User: What surface of the target, a UspA domain-containing protein, does this 74-residue minibinder cover?

Target: MNFLVAVDGSNESLAALERAIEMADPVGASVTVVHAVNPDVYELGGMEPITTLADADERLLVESLESAEERGEDILSEAASVAEEQGFDVDVELLYGQPAQQIVEYADEHGVDAVYLGHRGMSDRLEGLLGSVAKSVLGQAEVPVTVVP

Starting binder: LKPIPLDPNSTTYQRLEDDWFVALQAIEEDGGPRVAVRVFKEGGEPRTWIVDEKYFEENWEEILRRFLEKAKAA

Predicted starting complex, target first:
């Protein structure tokens, strides 16, 4: 039995990891932790010289792919440390693409039995709503998705 | 939906078909462990059943099929 946890550096995603480990340990399931880097960030900000003030403002607001990769590696390293503190060894992987699509594709390709997500991601939502990634994963996934508050 | 451990502090979701979903939540109540089974269309109000946990684990495919049919008929 294999569980997948998607993390984004939020407290909610780390709580989802902790819950996934608690559920995995008694049944002998493995846990894989993923983070998706959105390629649209570097396509907007990293490919062409900025030649206007509007372009400069957009580029200053847009993270480079290299910076996003470094942050993603730090997120995955923190997740591995959290798991180790619980006495659990997880696999970690950095994915490239739209987060929900990459989570679902990974789950399908690797025979994942369940997906764990935080209730909200790094951006807050109004009351009672799932995050956009969680909603999209629910709409696409063929396996159970557990949403941790 | 495959039988996986349910966390009473979380909700487990799965798409049943098209835009119909189930939400599962383990409940501890008098008389033993139960599962709240909520069937809903995206954006719609859920219809809820409470089922014995062991009975759900043993019969989940048929239970979900029947509950989906009932929810769609309403």
């Amino acid at each position: 039995m294999n569980f997948l946890v998607a993390v984004d550096g939020s407290n909610e995603s780390l709580a989802a990891l902790e819950r996934a480990i608690e559920m995995a340990d008694p049944v002998g399931a493995s846990v894989t932790v993923v983070h998706a880097v959105n390629p649209d960030v570097y396509e907007l900000g990293g490919m062409e010289p900025i030649t206007t003030l509007a372009d400069a403002d957009e580029r200053l607001l847009v993270e480079s792919l290299e910076s996003a990769e470094e942050r993603g590696e730090d997120i995955l390293s923190e997740a591995a440390s959290v798991a180790e503190e619980q006495g659990f060894d997880v696999d970690v992987e950095l994915l490239y693409g739209q987060p929900a699509q990459q989570i679902v594709e990974y789950a399908d390709e690797h025979g994942v039995d369940a997906v764990y997500l935080g209730h909200r991601g790094m951006s807050d939502r109004l009351e009672g709503l799932l995050g956009s990634v969680a909603k999209s994963v629910l709409g696409q996934a063929e396996v159970p998705v557990t949403v941790v508050p | 939906l495959k039988p996986i451990p349910l966390d009473p502090n979380s909700t487990t979701y799965q798409r049943l078909e098209d835009d119909w979903f189930v939400a599962l939540q383990a409940i501890e109540e008098d008389g033993g462990p139960r599962v709240a089974v909520r069937v809903f269309k995206e954006g719609g109000e859920p219809r809820t059943w409470i089922v014995d946990e062991k009975y759900f684990e043993e019969n989940w495919e048929e239970i979900l099929r029947r509950f989906l049919e009932k929810a769609k008929a309403a």

Model: It covers a largely hydrophobic surface around the target's strand V145–V148. Binder residues 11–15 run alongside that strand and reach target L138 and G139, while the binder's opening loop lies across target F3, M23, V27, A114 and P144. All structures and binding outcomes here are computed predictions, with no experimental measurement behind them. Each step makes replacements in the incumbent, the best binder so far.

User: What does K2→V + L6→F + D7→E do?

Model: The predicted effect is negative, and the starting binder stays. K2 forms a salt bridge with target D113, which valine cannot make, and L6 and D7 lie by target M23. The variant has no reliable placement, so its contacts cannot be read.

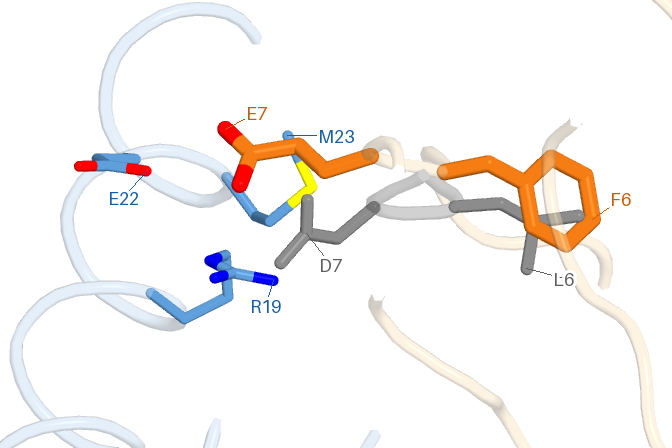
D7→E and L6→F near target R19, E22 and M23, with old side chains gray, new ones orange and target residues blue. These views use one predicted model apiece and draw its polar contacts as dashes; only those that persist from model to model count as bonds in the text.

User: And N9→Y + Y13→F?

Model: This is expected to enhance affinity greatly, and it becomes the incumbent. Y9 rests against target R19. F13 keeps the backbone hydrogen bond to target V145 and the contacts with L138 and V147, and adds L126, L129 and L130. Shedding the hydroxyl plausibly suits this leucine-rich pocket, though Y9 may share the credit. Binder A23 and R38 also gain target L126, while T12 and Q14 lose some contacts.

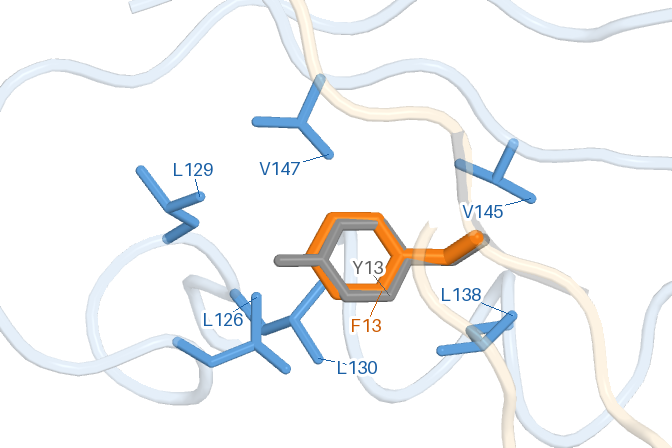
Y13→F among target L126, L129, L130, L138, V145 and V147.

User: How about L6→Q + R15→E?

Model: The predicted effect is strongly negative, with no dependable bound structure. L6 only grazes target M23, but R15, on the binder's first strand, hydrogen-bonds to the backbone of target G139. Glutamate cannot donate that bond, which may contribute.

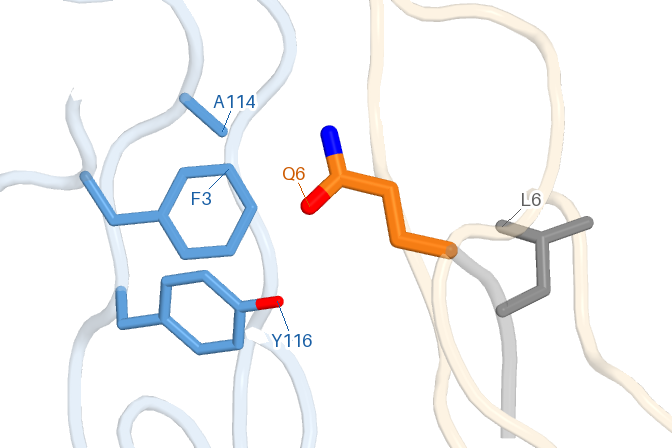
L6→Q, overlaid on the incumbent, with target F3, A114 and Y116.

User: What about R38→K + E42→D?

Model: These are expected to reduce affinity. R38, on the binder's third strand, loses target L126 on becoming lysine, and loop residue 42 gives up its faint contacts. Binder F13 also loses target L126 and L129, suggesting that the pocket depends on support from nearby side chains.

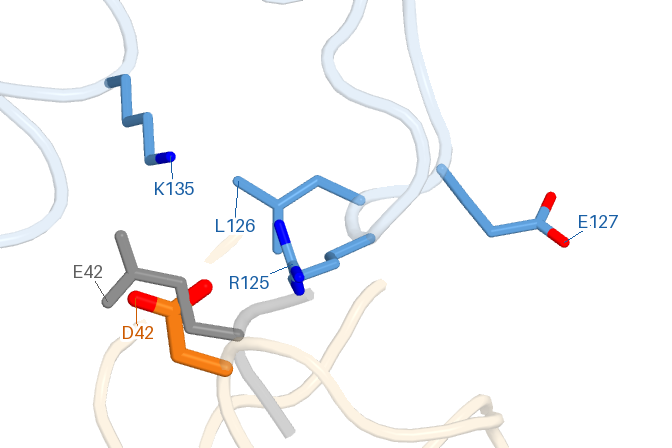
E42→D near target R125, L126, E127 and K135.

User: What follows from Q14→Y + F21→Y?

Model: The predicted effect is positive, and both are carried forward. Y14 meets target V143 as well as P144, perhaps because a ring offers more nonpolar surface. Y21, on the second strand, still touches target L138. Binder R15 gains a hydrogen bond to the L138 backbone, and binder D7 a salt bridge with target R19. Neither replacement is isolated.

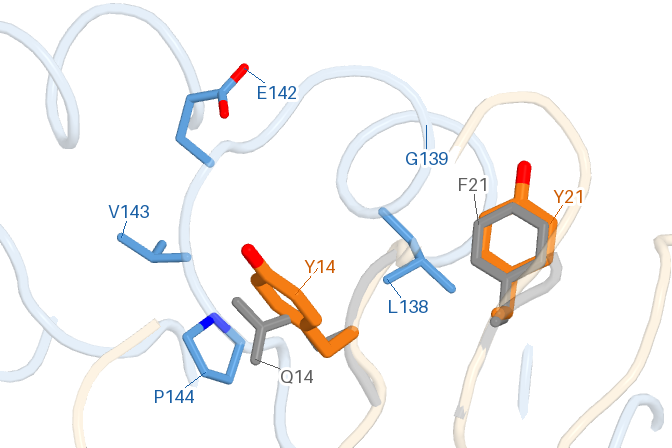
Q14→Y and F21→Y with target L138, G139, E142, V143 and P144.

User: And L6→R + R15→V?

Model: A large reduction in affinity is expected, and the binder's position becomes uncertain. In the incumbent, R15 hydrogen-bonds to the backbone of target L138, G139 and A141 at a helix end, and forms a salt bridge with E142. Valine can do neither, although the new charge at position 6 could also matter.

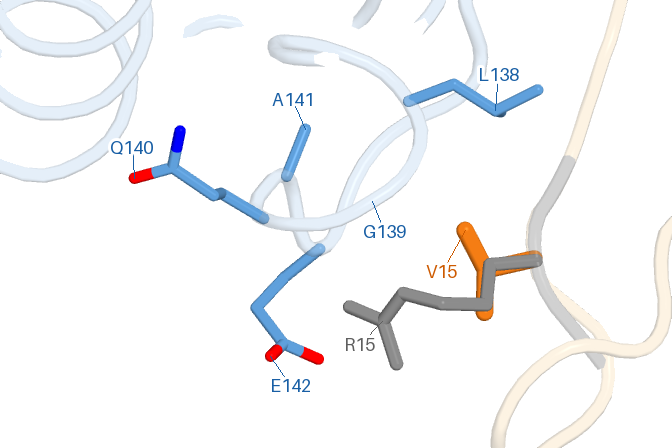
R15→V, overlaid on the incumbent, beside target L138–E142.

User: What does Y14→K + R15→K give?

Model: Its predicted effect is negative. K14 keeps target P144 and bonds to the E142 backbone, but loses V143. K15 holds only target G139. Charge alone seems insufficient: arginine's branched tip can reach several acceptors more readily than lysine's single amine.

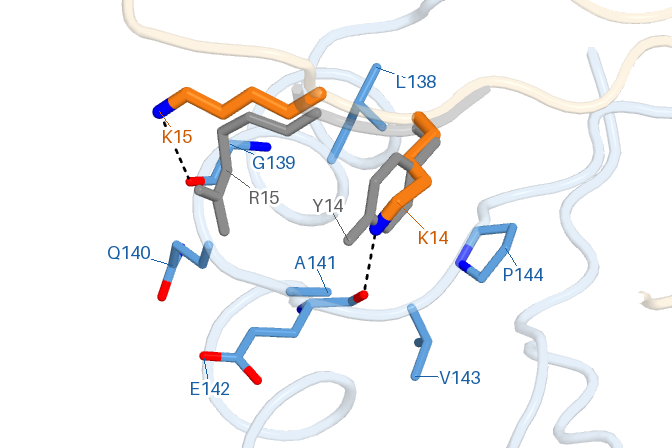
Y14→K and R15→K along target L138–P144.

User: How does I4→E + Y14→M fare?

Model: It is expected to reduce affinity sharply, and no trustworthy complex emerges. Binder I4 normally sits against target A114 and P144, so glutamate would bring charge to a nonpolar spot near acidic D113. The loss of the ring at 14 may contribute too.

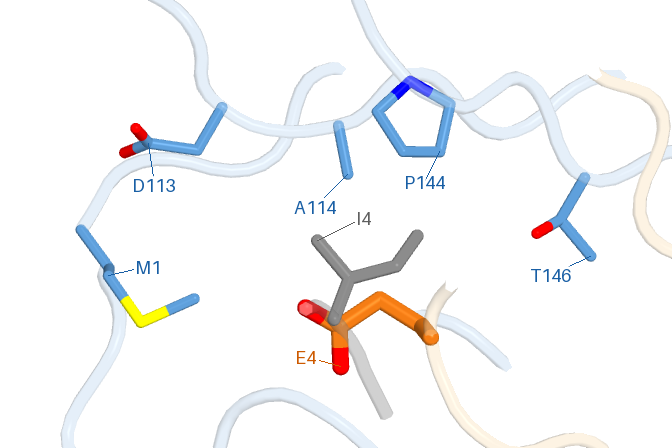
I4→E with target M1, D113, A114, P144 and T146.

User: And Y14→E + A23→E + R38→N?

Model: The predicted effect is strongly negative, with the binding arrangement unresolved. Binder Y14 covers target V143 and P144, while binder A23 and R38 touch target L126. Two acids and a short amide probably suit these nonpolar partners poorly.

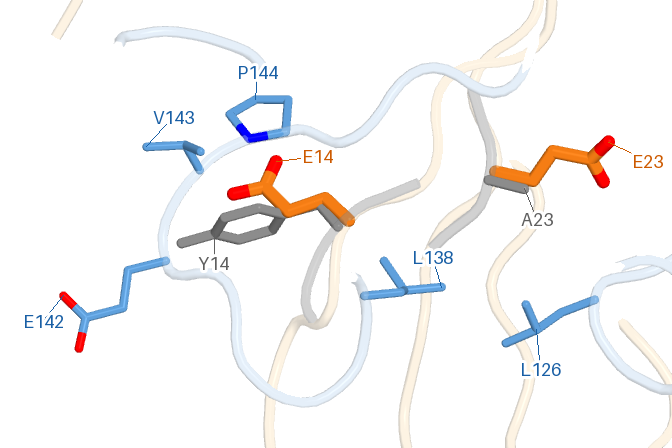
Y14→E and A23→E with target L126, L138, E142, V143 and P144.

User: What about F13→I + Y14→L?

Model: Affinity is expected to fall steeply. L14 preserves the contacts with target V143 and P144. I13 keeps its backbone bond and target L138, but loses L126, L129, L130 and V147, and neighboring contacts go too. Isoleucine is hydrophobic but apparently too short to span the pocket.

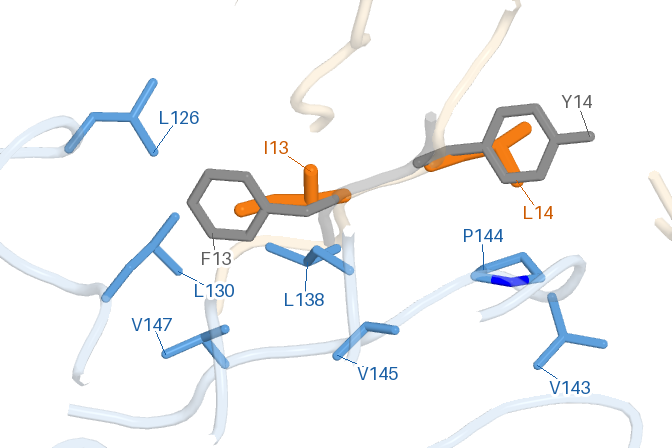
F13→I and Y14→L with target L126, L130, L138, V143, P144, V145 and V147.

User: What happens with P5→Y + L6→V?

Model: The predicted effect is large and negative, and the variant cannot be placed reliably. Binder P5 nestles against target F3 and M23. Tyrosine may be too bulky there, or the loop may need proline's rigidity; the share of V6 is unknown.

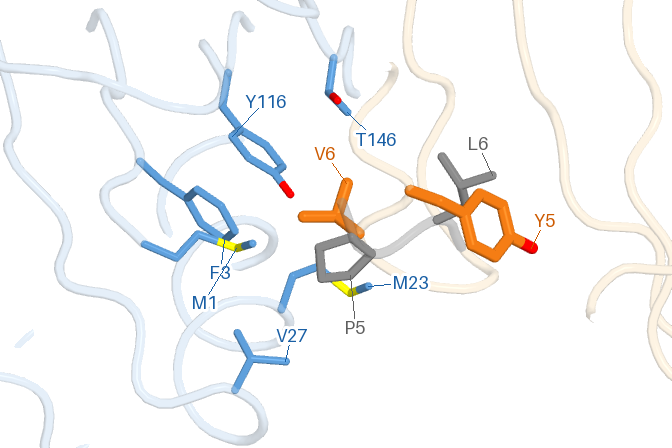
P5→Y and L6→V, overlaid on the incumbent, with target M1, F3, M23, V27, Y116 and T146.

User: And L6→N + R15→A + E42→A?

Model: This is expected to reduce affinity greatly, leaving the complex ill defined. Binder L6 and E42 only brush the target, so removing R15's hydrogen bonds is the natural suspect. Still, every variant that replaces L6 also loses its placement, so a role in shaping the loop remains possible.

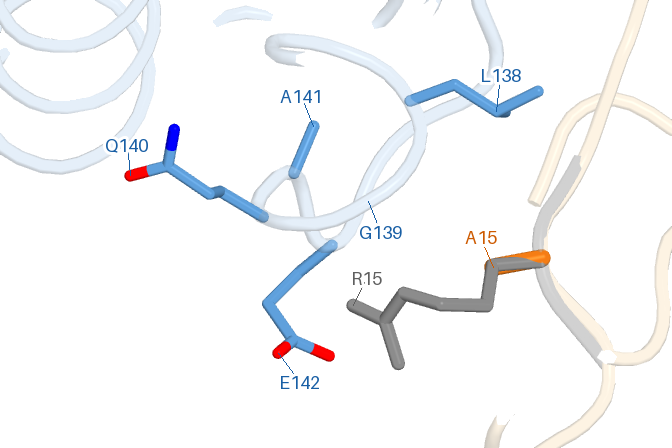
R15→A, overlaid on the incumbent, beside target L138–E142.

User: How about L1→I + D7→N + S10→P?

Model: A strongly negative effect is predicted, without a credible bound structure. L1 has no stable contact here, and asparagine cannot keep D7's salt bridge with target R19. S10 touches target V148 just before the paired strand, where proline might distort the backbone.

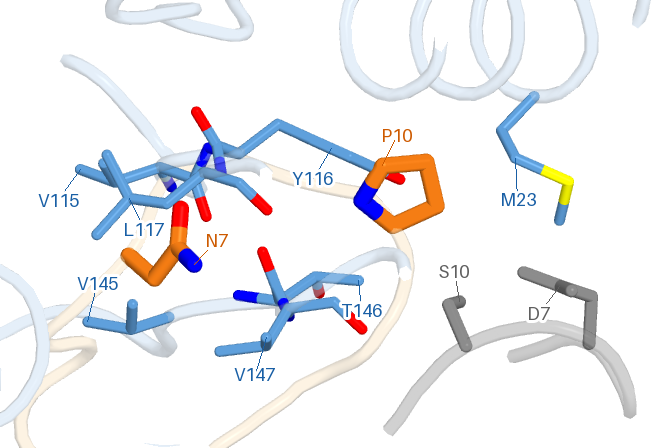
D7→N and S10→P, overlaid on the incumbent, with target M23, V115–L117 and V145–V147.

User: What does D7→S + D19→R + D52→P do?

Model: It is expected to enhance affinity, and it becomes the incumbent. S7 still touches target M23 but gives up the salt bridge with target R19, which therefore looks dispensable. Binder positions 19 and 52 make no lasting target contact before or after, so the contacts do not explain the gain.

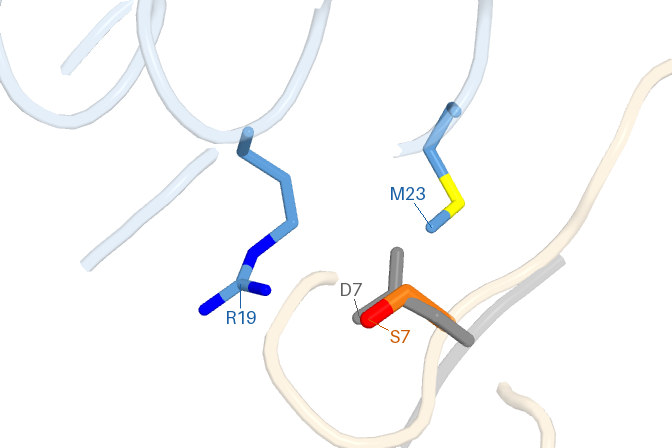
D7→S beside target R19 and M23.

User: And T11→I + F40→Y + E69→A?

Model: The predicted effect is neutral, so the incumbent stays. I11 keeps the backbone bond to target V147, though both it and F13 lose target L129. Y40 touches target L126 and E127 just as F40 does, and helix position 69 stays out of the interface.

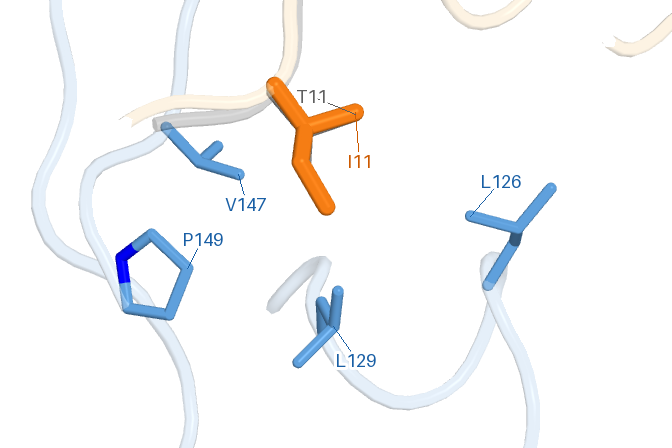
T11→I with target L126, L129, V147 and P149.

User: What about S7→D + F13→W?

Model: Here a large reduction in affinity is expected. D7 regains the salt bridge with target R19, but W13 loses target L129 and L130, and binder P5, T11 and A23 lose contacts too. Since earlier incumbents carry D7, tryptophan is the likelier cause, probably too large to seat as phenylalanine does.

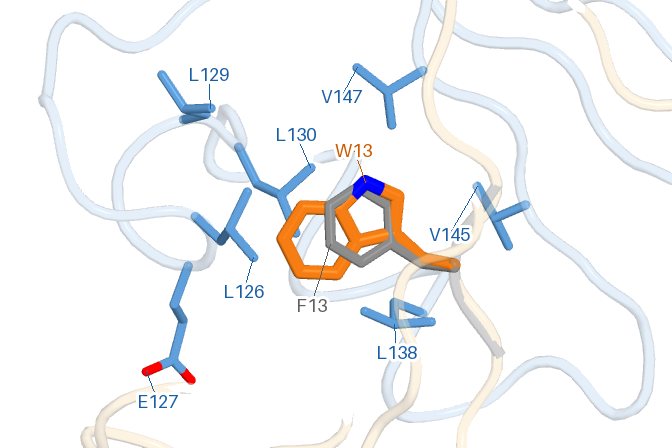
F13→W with target L126, E127, L129, L130, L138, V145 and V147.

User: And T11→I + A36→E + F67→E?

Model: Affinity is expected to stay about the same, and nothing is carried forward. I11 trades target L129 for L126 and again keeps its backbone bond, which may matter more than the side chain. Positions 36 and 67 remain uninvolved with the target. A few contacts lapse elsewhere, and binder E42 approaches the like-charged target E127.

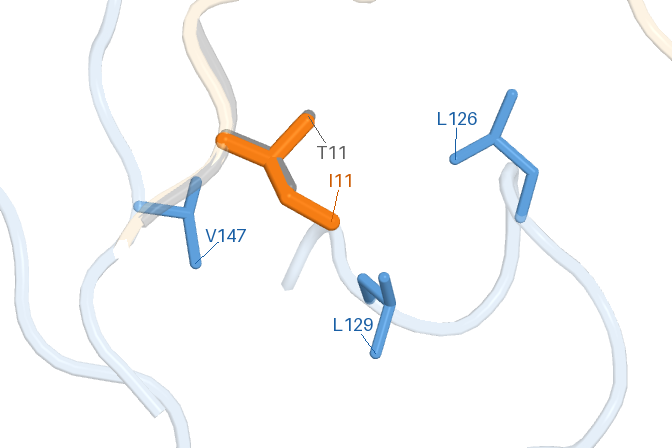
T11→I with target L126, L129 and V147.

User: What comes of K2→A + S10→L?

Model: The predicted effect is negative. L10 adds target R19, M23 and T146 to V148, but binder Y9 loses target R19 and P5 loses V27, perhaps through crowding. A2 also forfeits the salt bridge with target D113, so either replacement could be responsible.

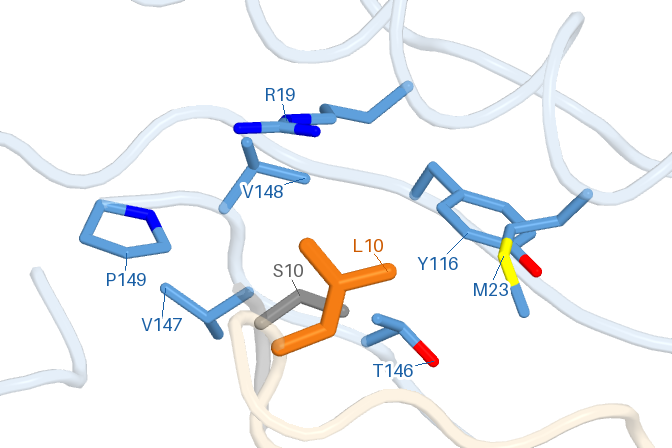
S10→L with target R19, M23, Y116 and T146–P149.

User: Which design is best overall?

Model: It carries D7→S + N9→Y + Y13→F + Q14→Y + D19→R + F21→Y + D52→P. Its interface is confidently modelled, and it is expected to bind far more strongly than the starting binder.

Final binder: LKPIPLSPYSTTFYRLEDRWYVALQAIEEDGGPRVAVRVFKEGGEPRTWIVPEKYFEENWEEILRRFLEKAKAA

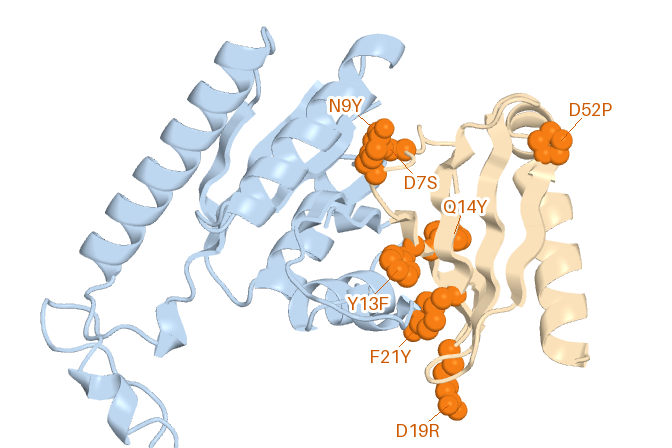
The whole final complex, with the target pale blue, the binder pale orange and side chains that differ from the start as orange spheres.

User: So what does this target want from a binder?

Model: The predictions favor a strand paired with target V145–V147 through binder positions 11 and 13. They favor phenylalanine at 13 for the leucine-rich pocket, tyrosine at 14 over target V143 and P144, and arginine at 15 to bond with the helix end around target G139. Binder A23, R38 and F40 surround target L126, and Y21 covers L138. In the opening loop, they favor K2 by target D113, nonpolar I4 and P5, tyrosine at 9 against target R19, and a small residue at 10.

Variants fare worse in the predictions when they put isoleucine or tryptophan at 13, replace R15 or L6, or bring acids against the nonpolar patches. Because replacements always come in groups, each of these preferences remains an inference.